# Substitutions in a minibinder against a nucleoprotein/polynucleotide-associated enzyme

The target was a nucleoprotein/polynucleotide-associated enzyme from Gammaproteobacteria.

Target sequence, possibly a single domain: MEENKKAQLERDKQLSEQQKQATLAKEYKAQVKQLIEMNKIDISKGNIGFNFTDNNLIKKIDVDKLTQTQLINGRLAIARLSVDSNGESQYAIIPASVADKIAQRDASSIVLNSALSQEEQDEDDPYADFKVPDDLMW

Starting binder sequence: SSSKKKKAKLKKIRRRLLKLLKKYAKAAPDELKDFFEQLYNEVKNSDDADDEDILANFISLFKQQRRVFRRLLRKKKKKKQ

Backbone model:
């Protein structure tokens, strides 16, 4: 009888912890969405297709020239807001500093803004010296 | 005159990128093949491919997918064939 009581208590603790984790995850996603909505830049006038990758698929978001440059330089990032009824992801463009805050809560929401890309772009800009990278291997 | 040299370099970089995209499209597994082919078409069909910012976008996207491809190659080597 004590063994059954201990097993039930342990199961109740696990269920309570699972529910707590689910609640925290919902709160983090709401915070992430709010951070994105509050900090997204206006791209309604964009007419330049900026291509990026999400889940190994090429996605396109229309931006203006300044925004395109800042995305390439890593000063702006792309976040996924939602997935519509057709399975198409909705995206927003935010400052990279905001993307870092979001990544601390939910890294999966940031599609473009890797610390890897920013570190690679510190002074090795293809435009700066027009260098074709010799390490573009098959 | 300096602008002419810059435009010539950008055209050379664009041609190099197109060649690499074809190579990667041939070598990549099916799930990545479409990406390299789509990017090839975007670079080839861009009216502004001589623009520094547009070309940088294409190069950044190529580098991102090349990183994915390299990760897949490392996974295959770990599985031992």
């Amino acid at each position: 009888m004590e063994e059954n009581k201990k097993a039930q208590l342990e199961r109740d603790k696990q269920l309570s912890e699972q529910q707590k984790q689910a609640t925290l995850a919902k709160e983090y996603k709401a915070q992430v969405k709010q951070l994105i909505e509050m900090n997204k830049i206006d791209i309604s006038k964009g007419n330049i297709g900026f291509n990026f990758t999400d889940n190994n698929l090429i996605k396109k978001i229309d931006v203006d020239k300044l925004t395109q440059t800042q995305l390439i330089n890593g000063r702006l990032a792309i976040a996924r807001l939602s997935v519509d009824s057709n399975g198409e992801s909705q995206y927003a463009i935010i400052p990279a500093s905001v993307a870092d805050k979001i990544a601390q809560r939910d890294a999966s929401s940031i599609v473009l803004n890797s610390a890897l890309s920013q570190e690679e772009q510190d002074e090795d800009d293809p435009y700066a010296d027009f260098k074709v990278p010799d390490d573009l291997m098959w | 005159s300096s602008s002419k040299k810059k435009k010539a370099k950008l055209k050379k970089i664009r041609r190099r990128l197109l060649k690499l995209l074809k190579k990667y499209a041939k070598a990549a597994p099916d799930e990545l093949k479409d990406f390299f082919e789509q990017l090839y078409n975007e670079v080839k069909n861009s009216d502004d491919a001589d623009d520094e910012d547009i070309l940088a976008n294409f190069i950044s996207l190529f580098k991102q997918q090349r990183r994915v491809f390299r990760r897949l190659l490392r996974k295959k080597k770990k599985k031992k064939q």

All structures and outcomes described here were computed, not measured by experiment.

## A56E

Once A56E was made, the binder was predicted to grip the target about as tightly as the starting design did. The substitution replaced a small side chain in binder helix 3 with a longer, acidic one. Neither design could be placed reliably on the target, so their contacts could not be compared. The starting design remained the baseline, the best design so far and the parent of the next variant.

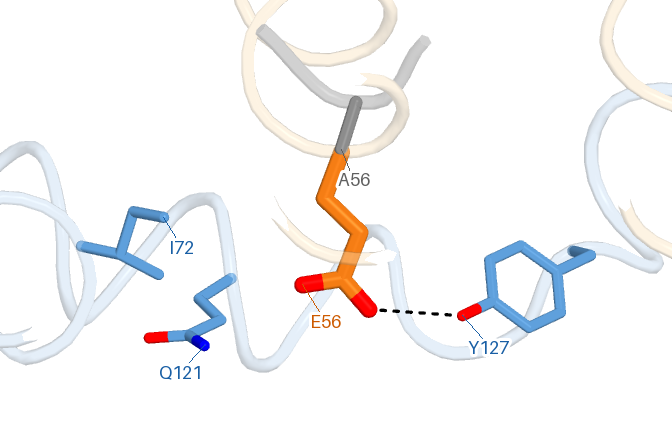
Binder substitution A56E is shown with the old side chain in gray, the new one in orange, and target residues I72, Q121 and Y127 in blue. Throughout, dashed lines are the polar contacts of just the one model drawn; a bond that most other predictions lack is treated as absent in the text.

## Q65M

Q65M did not appreciably move predicted binding. A polar amide in helix 3 gave way to a flexible, hydrophobic side chain, but the binding mode stayed uncertain and the substitution was not kept.

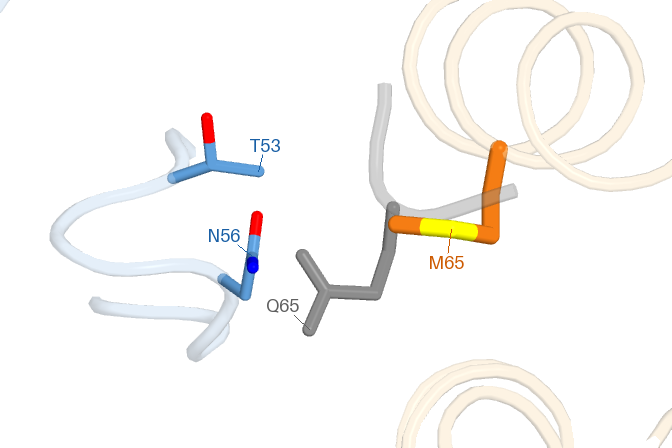
Binder substitution Q65M is shown with target residues T53 and N56.

## Y24E/E42T/L61F

Under Y24E/E42T/L61F, predicted binding was worse than for the baseline. The variant traded an aromatic ring for a negative charge in helix 1, removed a negative charge from helix 2 and enlarged a hydrophobic side chain in helix 3. Without a dependable model of the complex, the loss could not be traced to any contact, and the baseline stood.

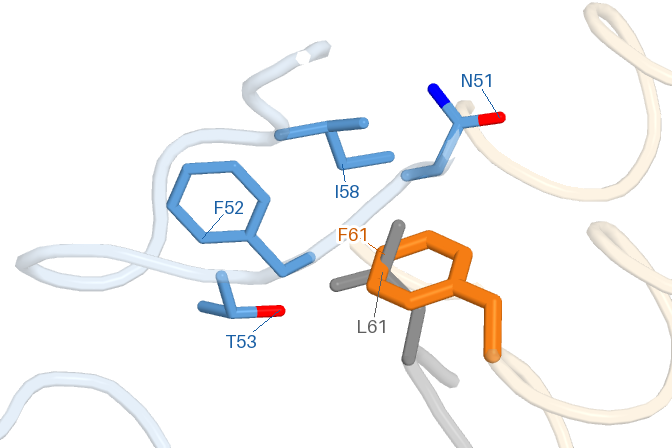
Binder substitution L61F is shown with target residues N51, F52, T53 and I58.

## L73D

Given L73D, the variant was expected to roughly equal the baseline in binding. A carboxylate replaced a hydrophobic side chain late in helix 3. The binder still had no well-defined position on the target, and L73 was retained.

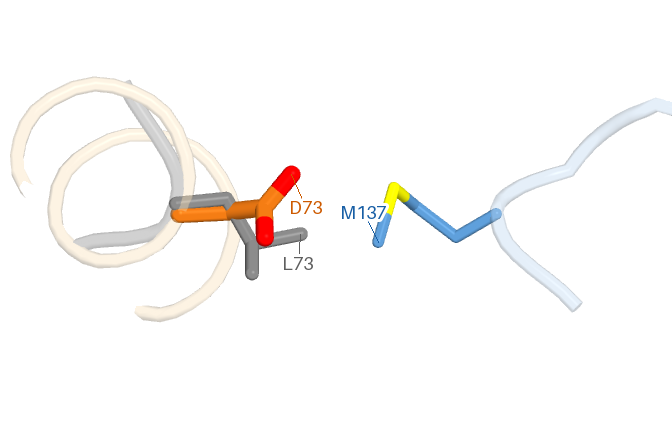
Binder substitution L73D is shown with target residue M137, the old binder superimposed on the new pose.

## F35Y/I54F/A56N

F35Y/I54F/A56N amounted to a neutral change in predicted binding. It added a hydroxyl to a ring in helix 2, and an aromatic ring and an amide to helix 3. The interface remained unresolved, and none of these substitutions was carried forward.

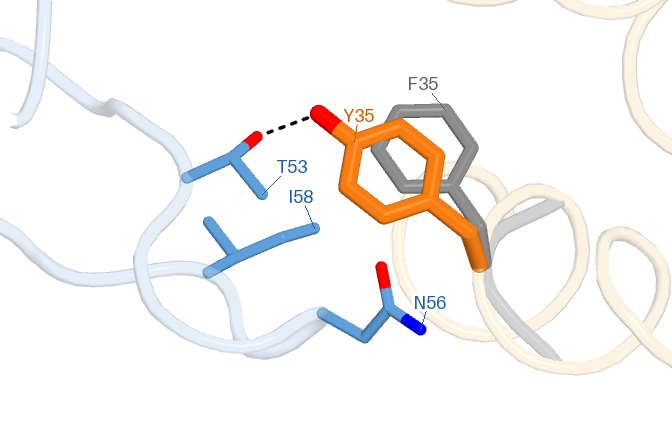
Binder substitution F35Y is shown with target residues T53, N56 and I58, the old binder superimposed on the new pose.

## V68K

Once V68K was made, the binder was predicted to grip the target more tightly than the baseline did. The complex could now be modelled with confidence, yet the new lysine in helix 3 only grazed N56 in a target loop. So slight a contact did not explain the gain. The variant became the baseline.

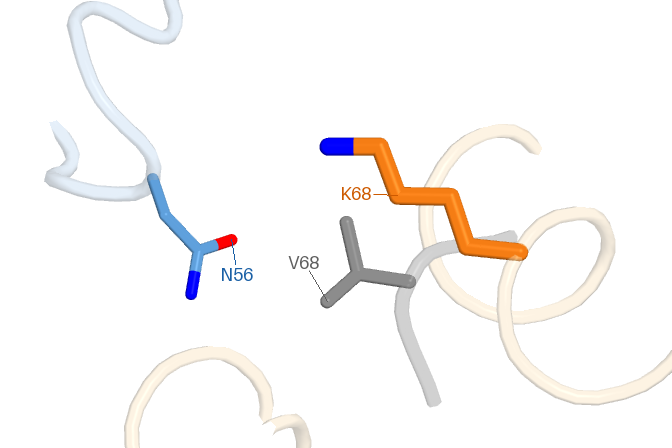
Binder substitution V68K is shown with target residue N56.

## F35L/E42I/Q64L

F35L/E42I/Q64L improved predicted binding. In binder helix 2, F35 had rested against target T53 and I58, whereas L35 met target T53 and N56. Binder E42 had formed a salt bridge with target K60, while I42 lay against the hydrophobic strand residue I58 of the target. In helix 3, Q64 had only brushed target T53 and A115, but L64 packed against target L116.

The binder also shifted. Its Y24 reached target Y127, and its Q38 contacted target L57 and hydrogen-bonded to the backbone of target N56, while its I54 left target I48. Better matching of hydrophobic surfaces may have helped, although no single substitution could be credited. All three entered the baseline.

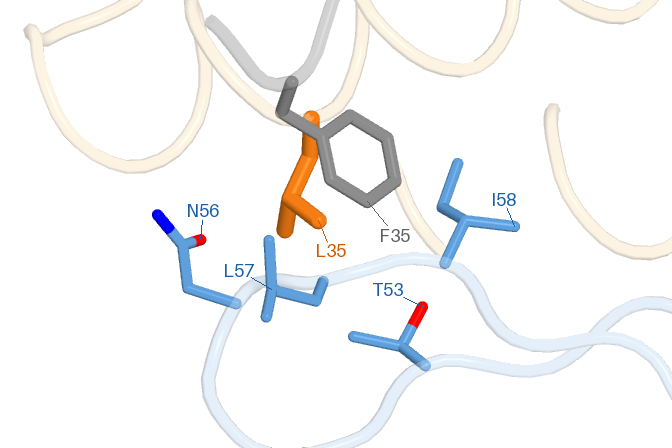
Binder substitution F35L is shown with target residues T53, N56, L57 and I58.

## L61F

Under L61F, predicted binding was far worse. L61, in binder helix 3, had nestled against target strand residues N51, F52 and I58. Phenylalanine kept those neighbors and added target T53, but binder L39 lost touch with target I58. Binder N57 also gave up its packing and backbone hydrogen bond with target N51, bonding instead to the backbone of target G49.

The ring was probably too bulky for this site, a reading consistent with the earlier decline under Y24E/E42T/L61F. Leucine was retained.

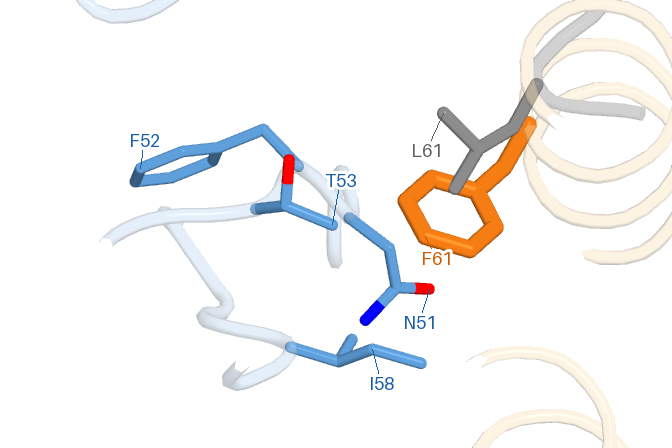
Binder substitution L61F is shown among target residues N51, F52, T53 and I58.

## L17F/Q38L/F58K

Given L17F/Q38L/F58K, the variant was expected to fall far short of the baseline in binding, and it could no longer be placed reliably. In the baseline, L17 of helix 1 had made no consistent target contact, and F58 of helix 3 had only skimmed target N51. Q38 of helix 2, however, had hydrogen-bonded to the backbone of target N56 and I58, which a leucine side chain cannot do. That loss plausibly contributed, but the effects of the substitutions could not be separated. None was kept.

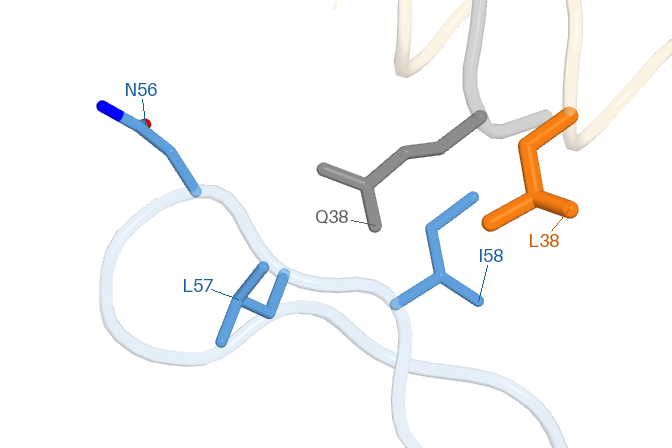
Binder substitution Q38L is shown with target residues N56, L57 and I58.

## S60F

S60F amounted to a large improvement in predicted binding. The small serine in helix 3 had contacted only target L116. Phenylalanine reached target F50, I72, L112 and L116, a hydrophobic cluster assembled from a strand, a helix and a loop. Covering this nonpolar surface probably drove the gain.

Nearby, binder K63 settled against target L116 and binder R67 gained a hydrogen bond to target S114, although the salt bridge between binder R74 and target D122 was lost. The variant became the baseline.

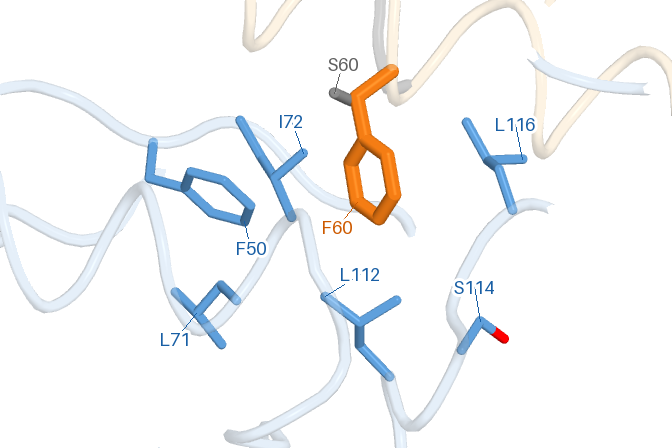
Binder substitution S60F is shown with target residues F50, L71, I72, L112, S114 and L116, the old binder superimposed on the new pose.

## F62H

Once F62H was made, the binder was predicted to hold the target about as tightly as the baseline did. F62 in helix 3 had lain against target D124, whereas histidine found no lasting partner. The binder moved, and its N57 exchanged hydrogen bonds with target N51 for bonds to target Q68 and the backbone of target G49. These changes may have offset one another, and a phenyl ring beside an aspartate may have contributed little to begin with. The baseline kept F62.

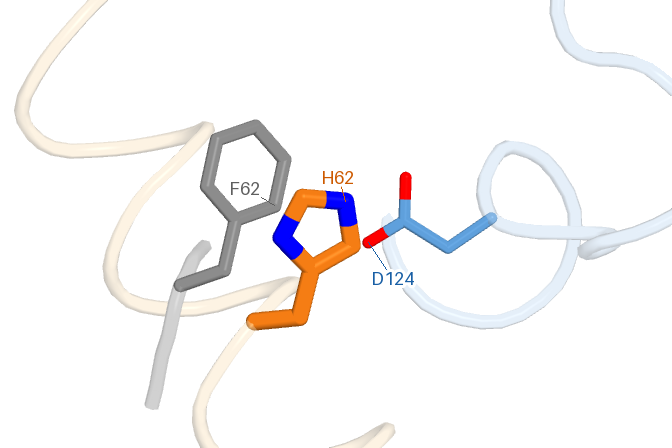
Binder substitution F62H is shown with target residue D124.

## L20M/L64Y/R70I

L20M/L64Y/R70I impaired predicted binding. In helix 1, L20 had contacted target D124 and P126, while M20 met target Y127 and F130. In helix 3, L64 had lightly touched target L112, S114 and L116, while Y64 leaned on L112. Binder R70 had formed a salt bridge with target E123, but I70 lay against target D122 and D125 with no charge to offer them.

Binder F60 gained target S114, but both it and binder K63 lost target L116, and binder R67 lost its hydrogen bond to target S114. Removing a positive charge beside an acidic loop was a plausible cost, though it was not tested alone. The baseline was unchanged.

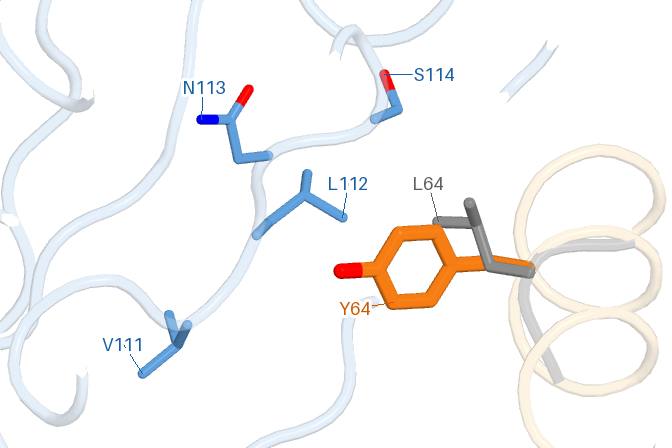
Binder substitution L64Y is shown with target residues V111, L112, N113 and S114, the old binder superimposed on the new pose.

## F60L

Under F60L, predicted binding was worse. Where phenylalanine had spanned target F50, I72, L112 and L116, leucine packed only against target S114. Binder L61 lost target I58, and binder R67 lost its hydrogen bonds to target S114 and the backbone of target A115. Hydrophobicity alone appeared insufficient when the side chain did not reach the cluster, and F60 stayed.

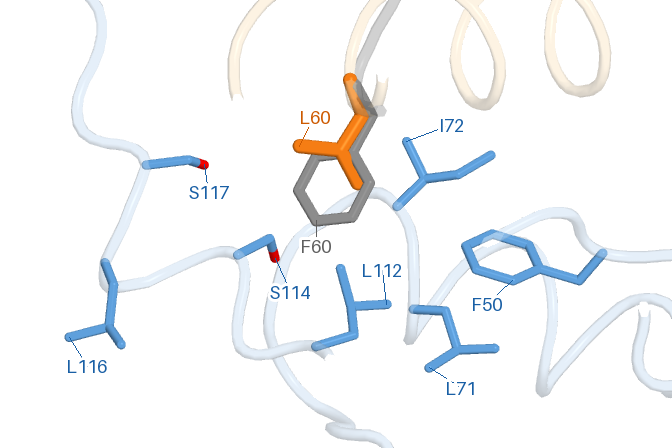
Binder substitution F60L is shown with target residues F50, L71, I72, L112, S114, L116 and S117.

## Q38L

Given Q38L alone, the variant was expected to fall short of the baseline in binding. Leucine preserved the packing against target L57 and I58 but lost the hydrogen bonds to the backbone of target N56 and I58. Binder F58 gained contact with target N51, while binder L35 and L61 parted from target N56 and I58, respectively. Because leucine and glutamine are similar in size, the result suggested that the amide was the important feature. Q38 was retained.

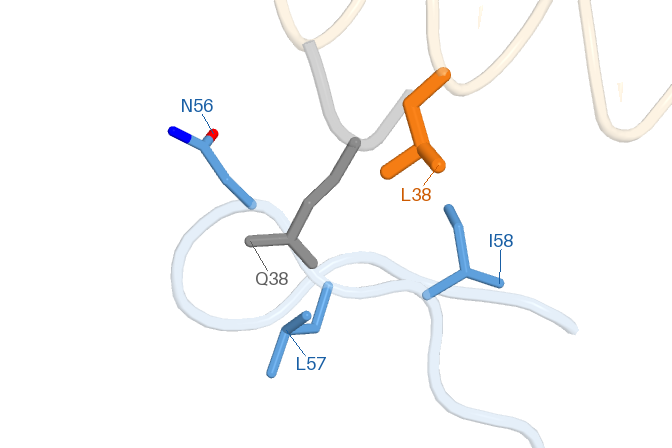
Binder substitution Q38L is shown beside target residues N56, L57 and I58.

## L64F

L64F amounted to a setback in predicted binding. Leucine in helix 3 had made only glancing contact with target L112, S114 and L116, whereas phenylalanine packed against L112 and L116. The contacts did not explain the decline, since fuller hydrophobic packing would ordinarily seem favorable. The baseline kept L64.

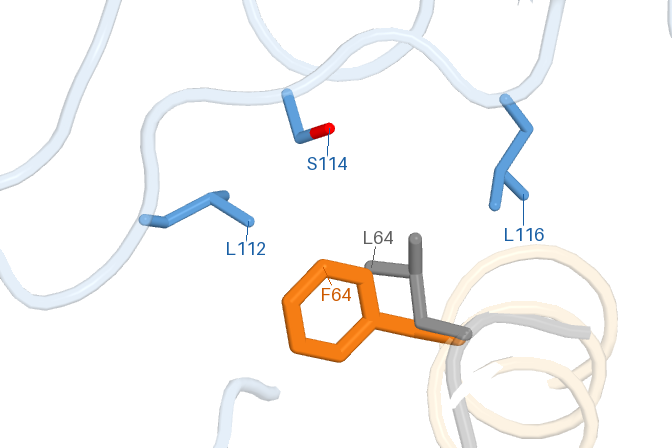
Binder substitution L64F is shown with target residues L112, S114 and L116, the old binder superimposed on the new pose.

## F60M

Once F60M was made, the binder was predicted to grip the target more loosely than the baseline did. Methionine kept target I72 and L112 and added S114, but missed F50 and L116. Binder R67 again lost its hydrogen bonds to target S114 and A115. A new contact between binder D53 and target Q68, and a salt bridge between binder R70 and target D122, apparently did not compensate. Together with F60L, this suggested that a broad, rigid ring suited the cluster better than a flexible chain. F60 remained.

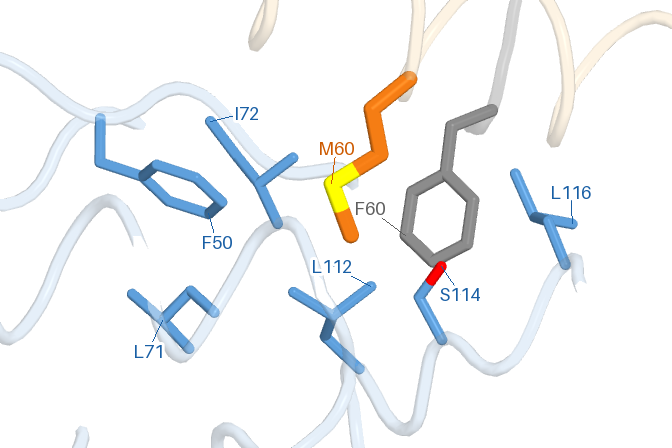
Binder substitution F60M is shown with target residues F50, L71, I72, L112, S114 and L116.

## Q38W

Q38W weakened predicted binding. Tryptophan still touched target I58 but lost glutamine's backbone hydrogen bonds and its contact with target L57. The binder repositioned, so that in helix 2 its L35 left target N56 and its L39 and I42 left target I58. In helix 3, binder R66, R67 and R70 made new contacts with target D124, E120 and E123, respectively. As with Q38L, losing the amide probably loosened helix 2, and the bulky indole may have added to the disruption. The substitution was not kept.

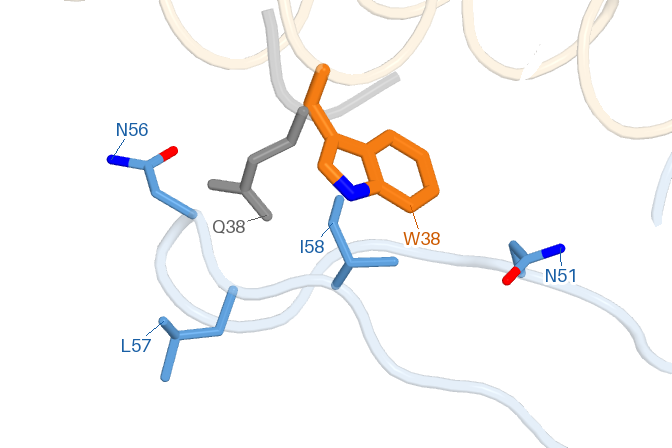
Binder substitution Q38W is shown with target residues N51, N56, L57 and I58.

## F35L/E42I/S60F/Q64L/V68K

The best design overall carried F35L/E42I/S60F/Q64L/V68K. It was predicted to bind far better than the starting design, and its interface was modelled with confidence.

Final binder sequence: SSSKKKKAKLKKIRRRLLKLLKKYAKAAPDELKDLFEQLYNIVKNSDDADDEDILANFIFLFKLQRRKFRRLLRKKKKKKQ

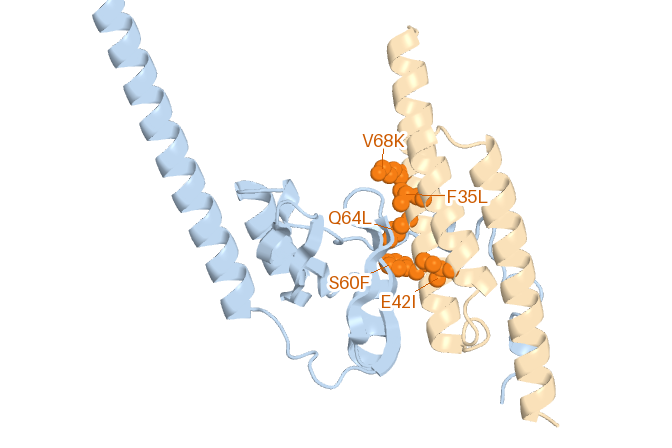
The whole final complex is shown with the target in pale blue, the binder in pale orange and the side chains of F35L/E42I/S60F/Q64L/V68K as orange spheres.

The predictions most clearly favored phenylalanine at binder position 60, covering target F50, I72, L112 and L116. Along the target strands and their adjoining loop, they favored glutamine at binder position 38 for backbone hydrogen bonds and leucine at position 61 for compact packing. Binder L35, L39 and I42 extended this hydrophobic face, and binder N57 hydrogen-bonded to target N51. Binder L35, I42 and L64 were introduced only as a group, and binder K68 was favored without a clear structural reason.

The rest of the modelled interface was less directly tested. Binder I13, L17, L20 and I59 offered nonpolar surface to the target loop around P126, Y127 and F130. Basic binder residues R16, K63, R66, R67 and R70 paired with the target's acidic residues from E120 to D129.

The predictions argued against serine, leucine or methionine at binder position 60, against replacing the amide at position 38 with leucine or tryptophan, and against enlarging leucine to phenylalanine at position 61 or 64.